Client: My target is a YCII-related domain-containing protein from Helotiales, possibly just one domain of it.

The target sequence is: MAEQDASPLRKFESSKMQLEWIVLVEDFPGKELERLDVRHKHVEHVEPRLDPETGVYKMGGIFLHEAPKEGEAMKIRDVASVIKANSAEEALEEVKLDPYYTHGIWDPSTIKIFPFICAVRNPGGYHVRKP

The starting minibinder is: MSAEERRLRYMRRLYSRIRRELLEIVLRGGSIDELSEEEREFYELFRSGSKEDEILSYLLEELEEIEAFINSGATSEERWQFAAFLLF

Here is the predicted structure of the unmutated complex.
């Protein structure tokens, strides 16, 4: 027997759905070498968070000041991600745990967090090797 | 700065340089043979100097993973995604 609510606009219930949050963050200027020094800690931090079942990262990548141009270095801002969390405060706390944040690479004044409801998610992206 | 600290800083700069060159090869779909003689010398210098340090050894493993990816025959989409992860 179907128990589905017939209404096309179901009431949102936080206990049944964990929200996702778009997170944007940029680097302090001149931190390129320091960022590279820290990156191994960042990768160690992020890898368990990529787990499809338990991980909070649903998307991660780099956003730019402008579209890439052939033959020119990319003008990187830094991370754009989608993080599972119950609130914007929880999403911010996740950002603050990142080694890029704790080592002064990310500029806290640039952090933007927006609630997000994912309508489409296609498979893709780099896959950590898990034979 | 101590001599050991100076050596580690130099090794990390070699790493950064080699990593950037490998990333460019990934992006263009090239071969590891496209490294210049100078870049190959930097890579060998980094390899020989990294075995004494846990962090440098980890970084060497990353470079070797990138090299293996270059040799894997990945598609353009796979290369772009891998390169994006290297920047992430």
């Amino acid at each position: 027997m179907a128990e589905q609510d017939a209404s096309p606009l179901r009431k949102f219930e936080s206990s049944k759905m964990q929200l996702e949050w778009i997170v944007l963050v940029e680097d302090f200027p001149g931190k390129e070498l320091e960022r590279l020094d820290v990156r191994h800690k960042h990768v160690e931090h992020v890898e368990p968070r990529l787990d499809p079942e338990t991980g909070v990262y649903k998307m991660g990548g780099i956003f730019l000041h402008e579209a890439p141009k052939e033959g020119e270095a990319m003008k990187i801002r830094d991370v754009a991600s989608v993080i599972k969390a119950n609130s914007a405060e929880e999403a911010l706390e996740e950002v603050k745990l990142d080694p890029y944040y704790t080592h002064g690479i990310w500029d806290p004044s640039t952090i933007k967090i927006f609630p997000f409801i994912c309508a489409v998610r296609n498979p893709g992206g780099y896959h950590v090797r898990k034979p | 700065m101590s001599a050991e600290e100076r050596r580690l800083r130099y090794m990390r700069r070699l790493y950064s340089r080699i990593r950037r060159e490998l990333l460019e090869i990934v992006l263009r779909g090239g071969s590891i043979d496209e490294l210049s003689e100078e870049e190959r010398e930097f890579y060998e210098l980094f390899r020989s100097g990294s075995k004494e340090d846990e962090i440098l050894s980890y970084l060497l493993e990353e470079l070797e993973e990138i090299e293996a990816f270059i040799n894997s025959g990945a598609t353009s989409e796979e290369r772009w995604q891998f390169a994006a992860f290297l920047l992430f």

What does the site look like?

Consultant: A helical stretch of the target presents L36, D37, R39 and H40. The site also includes strand residues G60, G61, V79 and S81, and a loop bearing G125 and Y126. The binder meets it with helices 1, 3 and 4 and its last residue. All structures here are models, so every binding effect is a prediction, not a measurement.

Client: Take binder mutation F85I. In helix 4, F85 rests against target Y126, and its backbone hydrogen-bonds to target R39.

Consultant: Predicted affinity falls compared with the start. The mutant cannot be placed reliably on the target, so its contacts are unknown. The flat ring may suit this surface better than a branched chain.

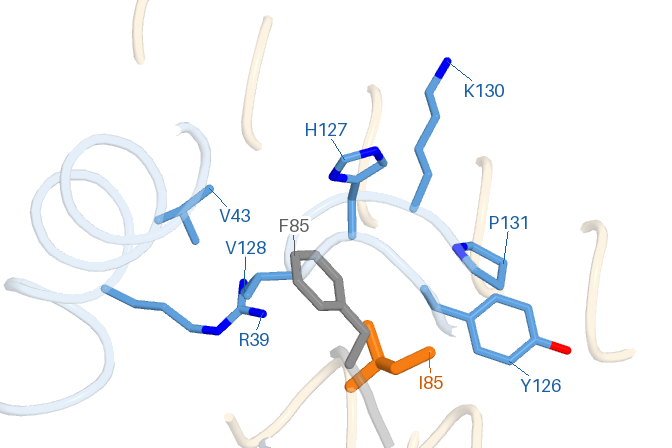
F85I near target R39, V43 and Y126, with the old side chain gray, the new one orange and target residues blue. Throughout, dashed lines are the polar contacts of just the one model drawn; the text goes by what most predictions agree on, which may be fewer bonds.

Client: What about Q81N? Also in helix 4, Q81 touches target G125 and hydrogen-bonds to its backbone.

Consultant: Predicted affinity holds about level. The shorter amide loses that bond but lies against target G125 and Y126. Elsewhere, binder F85 gains target V43, while binder I55 and E65 lose target H40 and Y126. These shifts may offset each other. The start remains the running best.

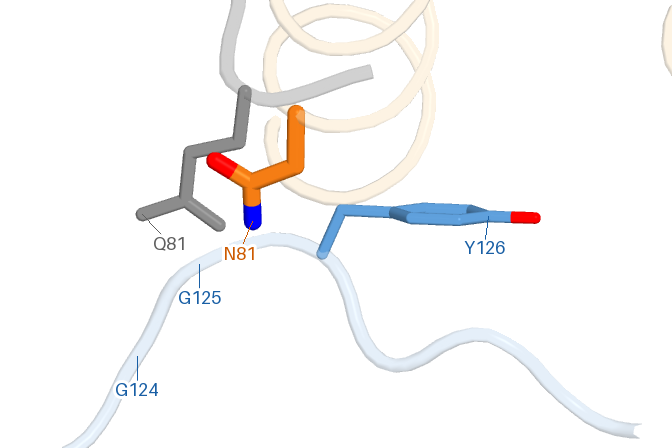
Q81N beside target G124, G125 and Y126.

Client: And F69L, in helix 3, where F69 makes no consistent target contact?

Consultant: It is predicted to impair binding. No dependable bound arrangement emerges, and the contacts don't explain why.

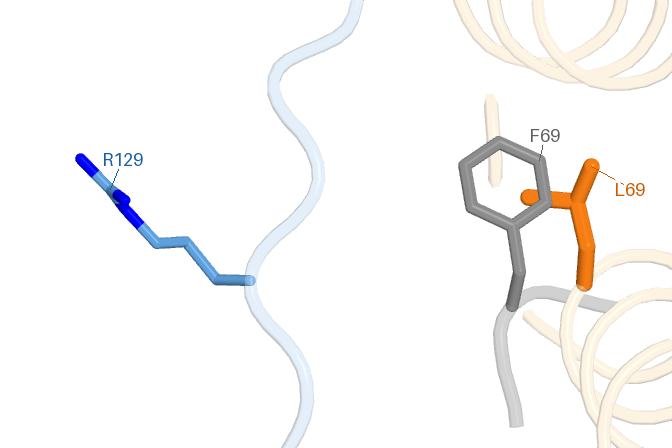
F69L near target R129.

Client: A84, in helix 4, only grazes target I62. How does A84H fare?

Consultant: It is computed to be strongly unfavorable, and the binder's placement becomes uncertain. A bulky ring may not fit where a methyl group did, either against the target or within the binder.

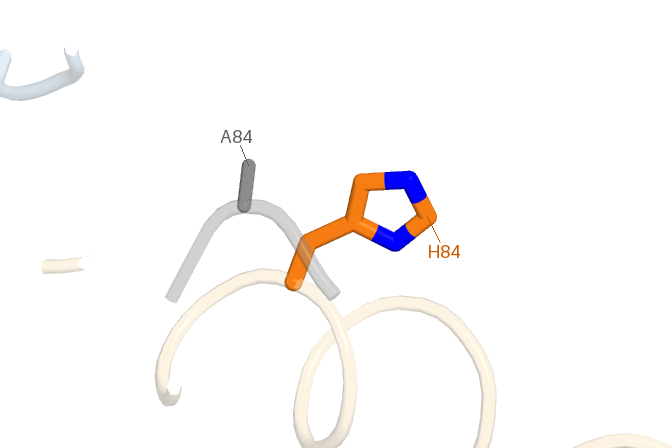
A84H, with no target residue close enough to draw.

Client: In helix 1, Y15 leans on target L36. What does Y15H do?

Consultant: It is predicted to improve binding, and this mutant becomes the running best. H15 still leans on L36. A smaller ring may fit more comfortably, though the contacts alone don't account for the gain.

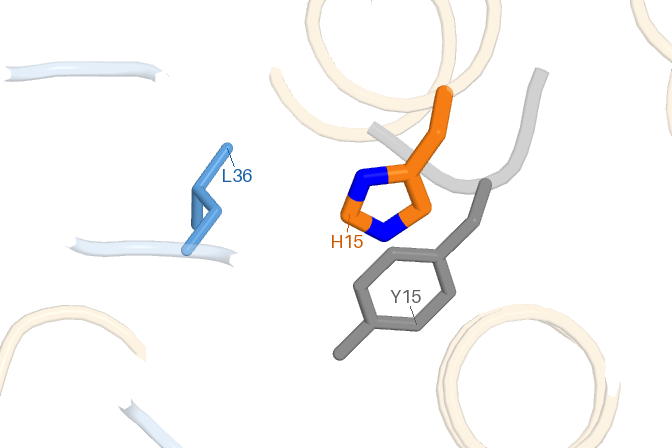
Y15H beside target L36.

Client: What of L59K? In helix 3, L59 just brushes target L36.

Consultant: Predicted affinity rises sharply. K59 lies along target D37 and forms a salt bridge with it. Lysine's long chain and positive tip probably reach an acidic partner that leucine cannot use. The running best now carries Y15H/L59K.

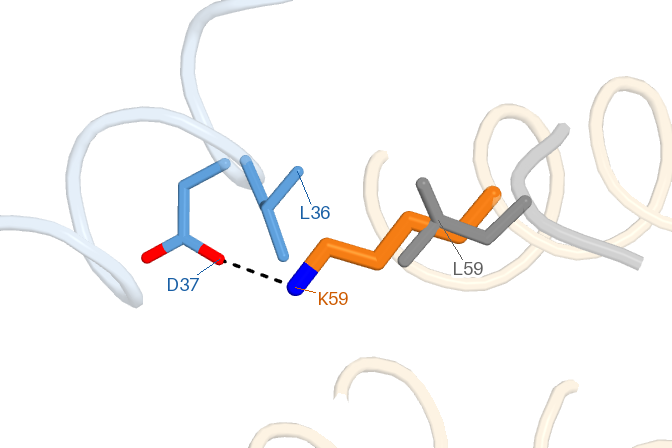
L59K with target L36 and D37.

Client: R19, in helix 1, contacts target L36 but sits near the like charge of target R39. How does R19Q compare?

Consultant: The mutation is predicted to be harmful. Q19 hardly reaches L36. Binder I55 and W80 pick up target H40 and P68, while binder F88 loses target V46. Arginine's coverage of L36 seems worth more than relief from repulsion, so R19 stays.

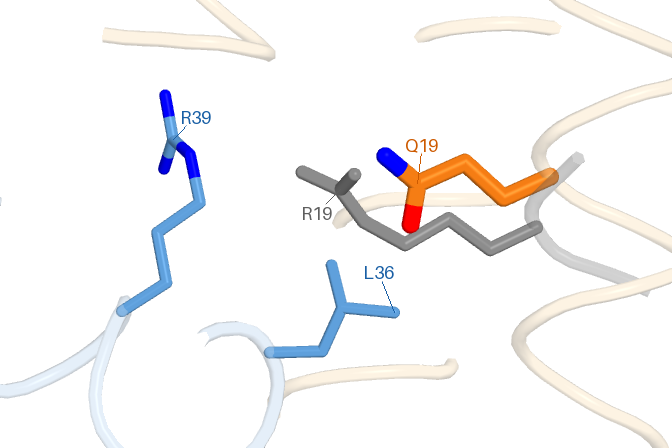
R19Q with target L36 and R39.

Client: Suppose F69, with no regular target partner, is changed by F69N?

Consultant: That is predicted to be harmless, with no gain to carry forward. N69 has no regular partner either. An aromatic ring appears unnecessary here, which leaves leucine's penalty unexplained.

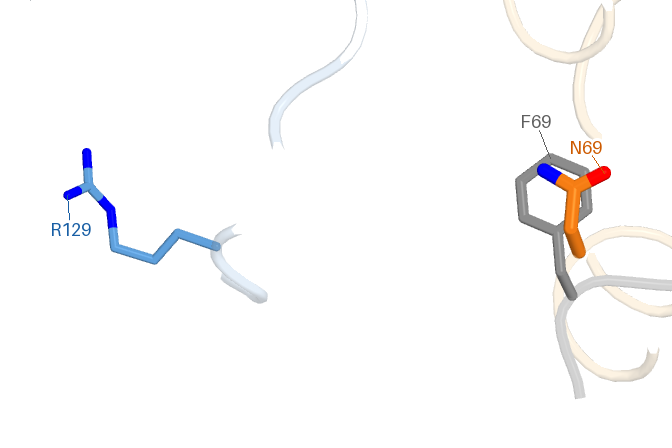
F69N near target R129.

Client: In the running best, I55 of helix 3 only skims target D37 and H40. What happens with I55T?

Consultant: Predicted affinity is essentially unchanged. The smaller, polar threonine keeps no lasting target contact, suggesting that those light touches contribute little.

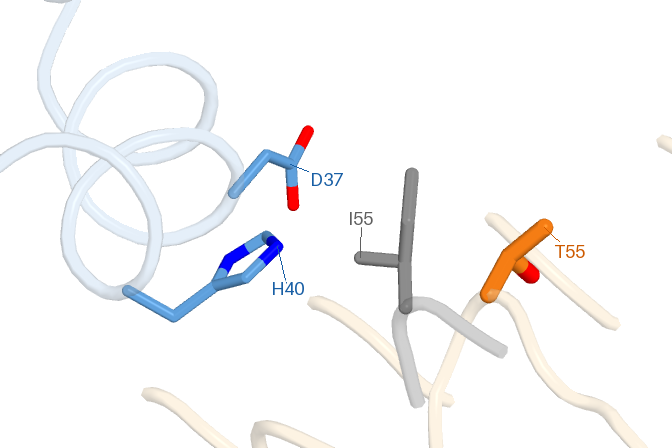
I55T near target D37 and H40.

Client: And I55F, putting a ring in place of that same lightly touching isoleucine?

Consultant: It is computed to be neutral. F55 does settle against target D37, but a nonpolar ring probably gains little from a carboxylate. The position tolerates both sizes, and I55 stays.

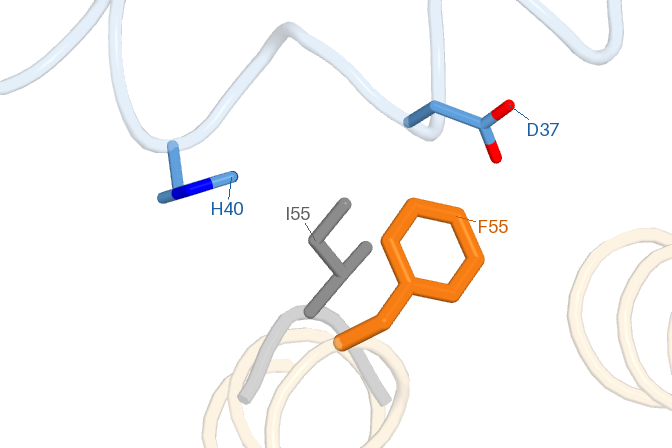
I55F near target D37 and H40.

Client: F85 now touches target V43 and Y126, with its backbone bonded to R39. What does F85D do?

Consultant: Predicted affinity falls. D85 keeps the backbone bond and forms a salt bridge with target R129, but leaves V43 and Y126. The new charge pair apparently cannot replace the ring's packing. Together with F85I, this suggests a need for a broad hydrophobic face.

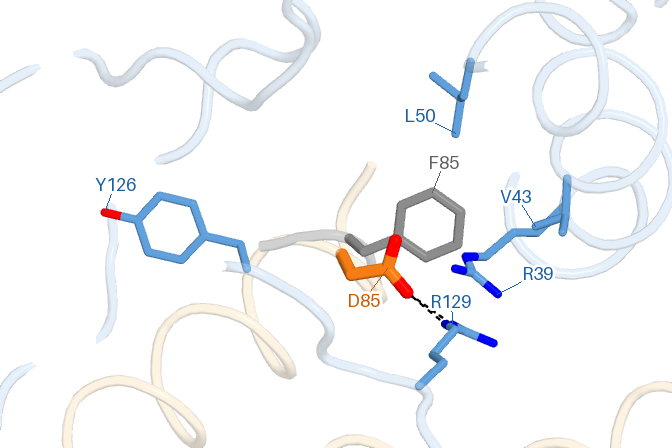
F85D among target R39, V43, L50, Y126 and R129.

Client: F82, in helix 4, also lies against target Y126. How about F82Y?

Consultant: It is predicted to be harmless, and is not kept. Y82 holds the same contact, and binder K59 gains a hydrogen bond to the backbone of target L36. The shared ring probably does the work, with the hydroxyl adding little.

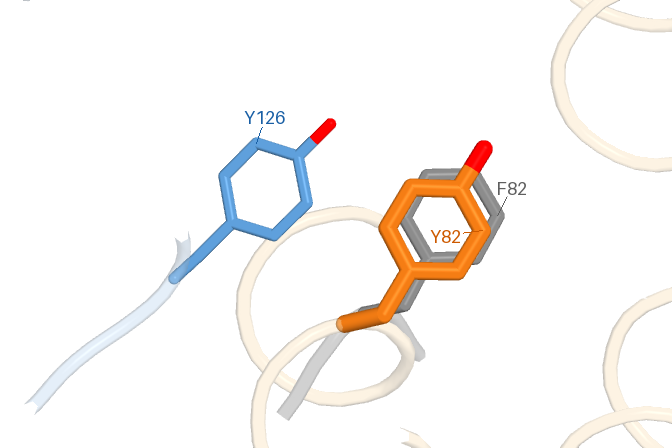
F82Y beside target Y126.

Client: E62, in helix 3, forms a salt bridge with target R39. What is the outcome of E62M?

Consultant: It is predicted to impair binding severely. Methionine makes no sustained target contact. It has comparable length but no charge, so the lost bridge is the likely cause.

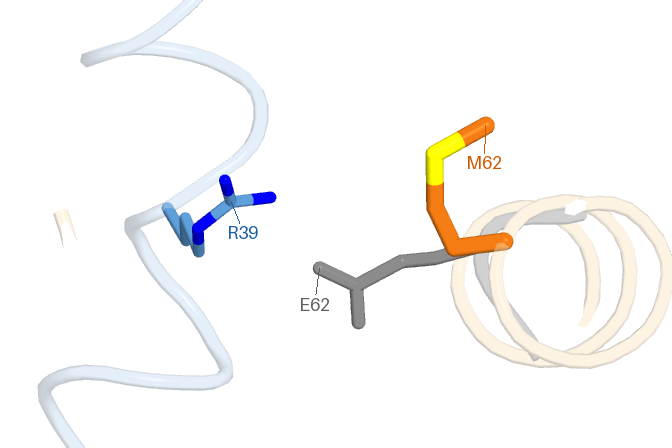
E62M near target R39.

Client: And if E62W replaces that bridging glutamate with a large ring?

Consultant: Predicted affinity falls steeply. W62 does rest on target R39, and binder K59 gains a bond to the backbone of target L36. Neither seems to compensate for the missing negative charge, so E62 stays.

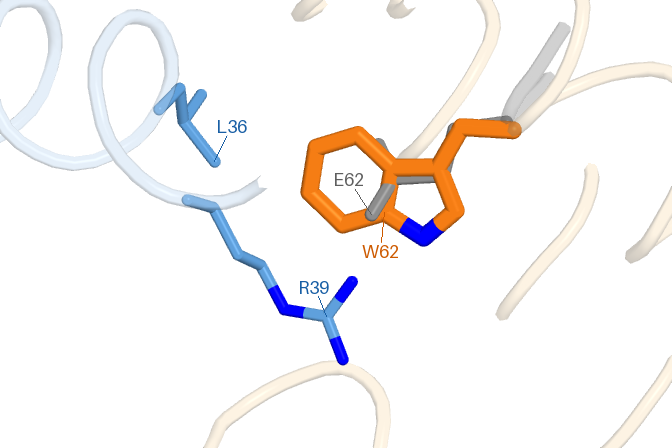
E62W with target L36 and R39.

Client: L86, in helix 4, hydrogen-bonds to target R39 through its backbone. What about L86T?

Consultant: This mutant is computed to be unfavorable. The backbone bond survives and binder F85 even gains target L50, so the contacts don't explain the loss. Threonine, branched near the backbone, may support the helix less well than leucine.

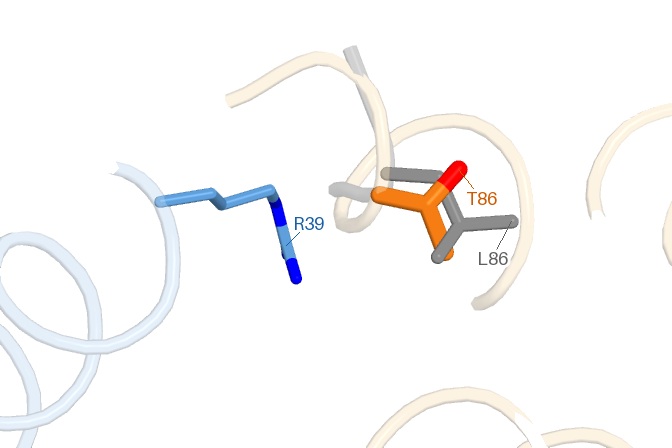
L86T near target R39.

Client: The terminal F88 contacts target V46, Y57, G60, G61 and V79, and its backbone bonds to R35 and H42. How does F88Y fare?

Consultant: It is predicted to be helpful. Y88 keeps those backbone bonds and the contacts with G60, G61 and V79. It gives up V46 and Y57 but hydrogen-bonds to target S81. The hydroxyl probably satisfies a polar group in this pocket while the ring still fills it. The running best becomes Y15H/L59K/F88Y.

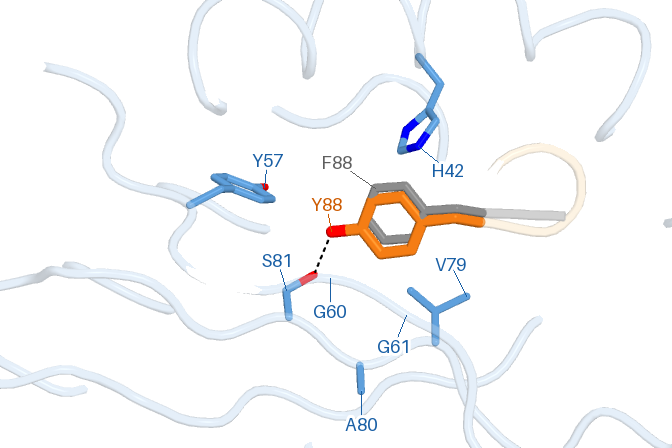
F88Y among target H42, Y57, G60, G61, V79 and S81.

Client: K59 lies along target L36 and D37, forming a salt bridge with the latter. What does K59T do?

Consultant: The mutation is computed to be highly unfavorable. T59 has no persistent target contact. Like the original leucine, it lacks both reach and charge, which supports the D37 bridge as the source of lysine's benefit.

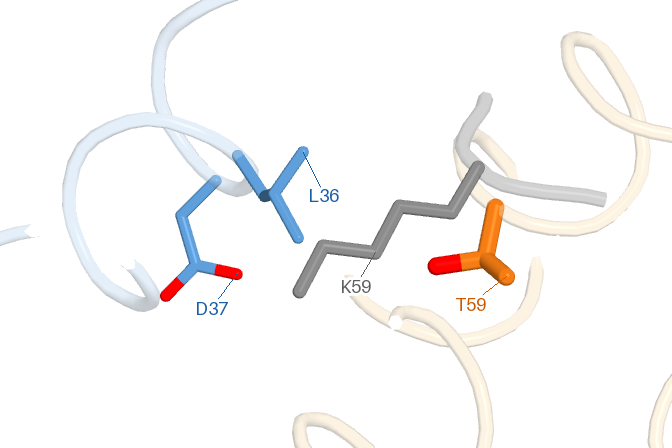
K59T near target L36 and D37.

Client: R19 still covers target L36, close to the positive R39. What about R19S?

Consultant: Predicted affinity falls. S19 loses contact with the target. Binder R12 also loses target L33, and Y88 its backbone bond to target R35. Binder K59 gains a bond to the L36 backbone and F69 touches Y126, apparently without making up the loss. As with glutamine, a shorter chain seems to leave L36 less well covered.

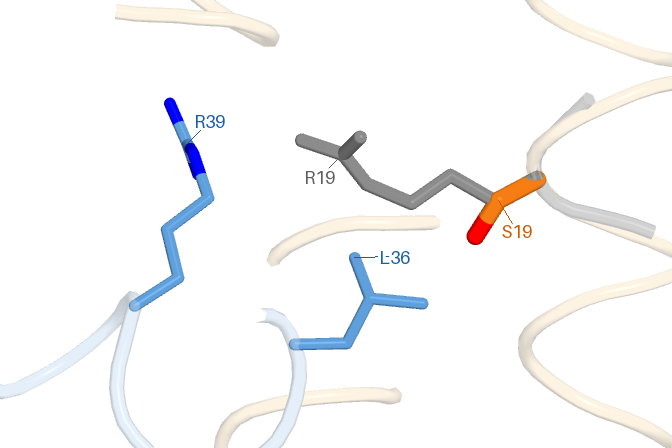
R19S near target L36 and R39.

Client: Which design is best overall?

Consultant: It is Y15H/L59K/F88Y, predicted to bind far better than the start, with a confidently modelled interface.

Its sequence is: MSAEERRLRYMRRLHSRIRRELLEIVLRGGSIDELSEEEREFYELFRSGSKEDEILSYKLEELEEIEAFINSGATSEERWQFAAFLLY

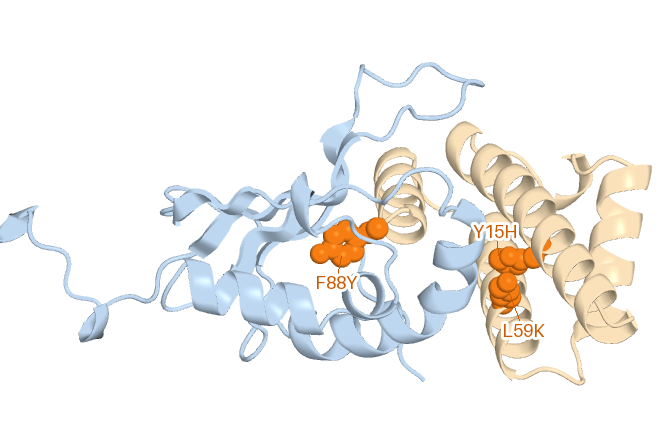
The final complex, with the target pale blue, the binder pale orange and the side chains changed from the start as orange spheres.

Client: So what does this target want from a binder?

Consultant: The predictions favor complementary charges along the target's helix: lysine at binder position 59 for D37, and glutamate at 62 for R39. Binder R12 also pairs with D37 in the final model, though it is not varied. Beside target L36, they favor histidine over tyrosine at 15, and the long arginine at 19 despite the nearby like charge.

At the binder's far end, they favor phenylalanine at 85 against target Y126, leucine at 86, and tyrosine at 88 to reach target S81. Either phenylalanine or tyrosine serves at 82. The backbone of residues 85 to 88 bonds to target R35, R39 and H42, so that stretch is probably worth preserving. Positions 55 and 81 tolerate the changes tried.

The predictions argue against removing the charge at 59 or 62, shortening 19, placing histidine at 84 or leucine at 69, and trading the ring at 85 for isoleucine or aspartate, even when that brings a new salt bridge.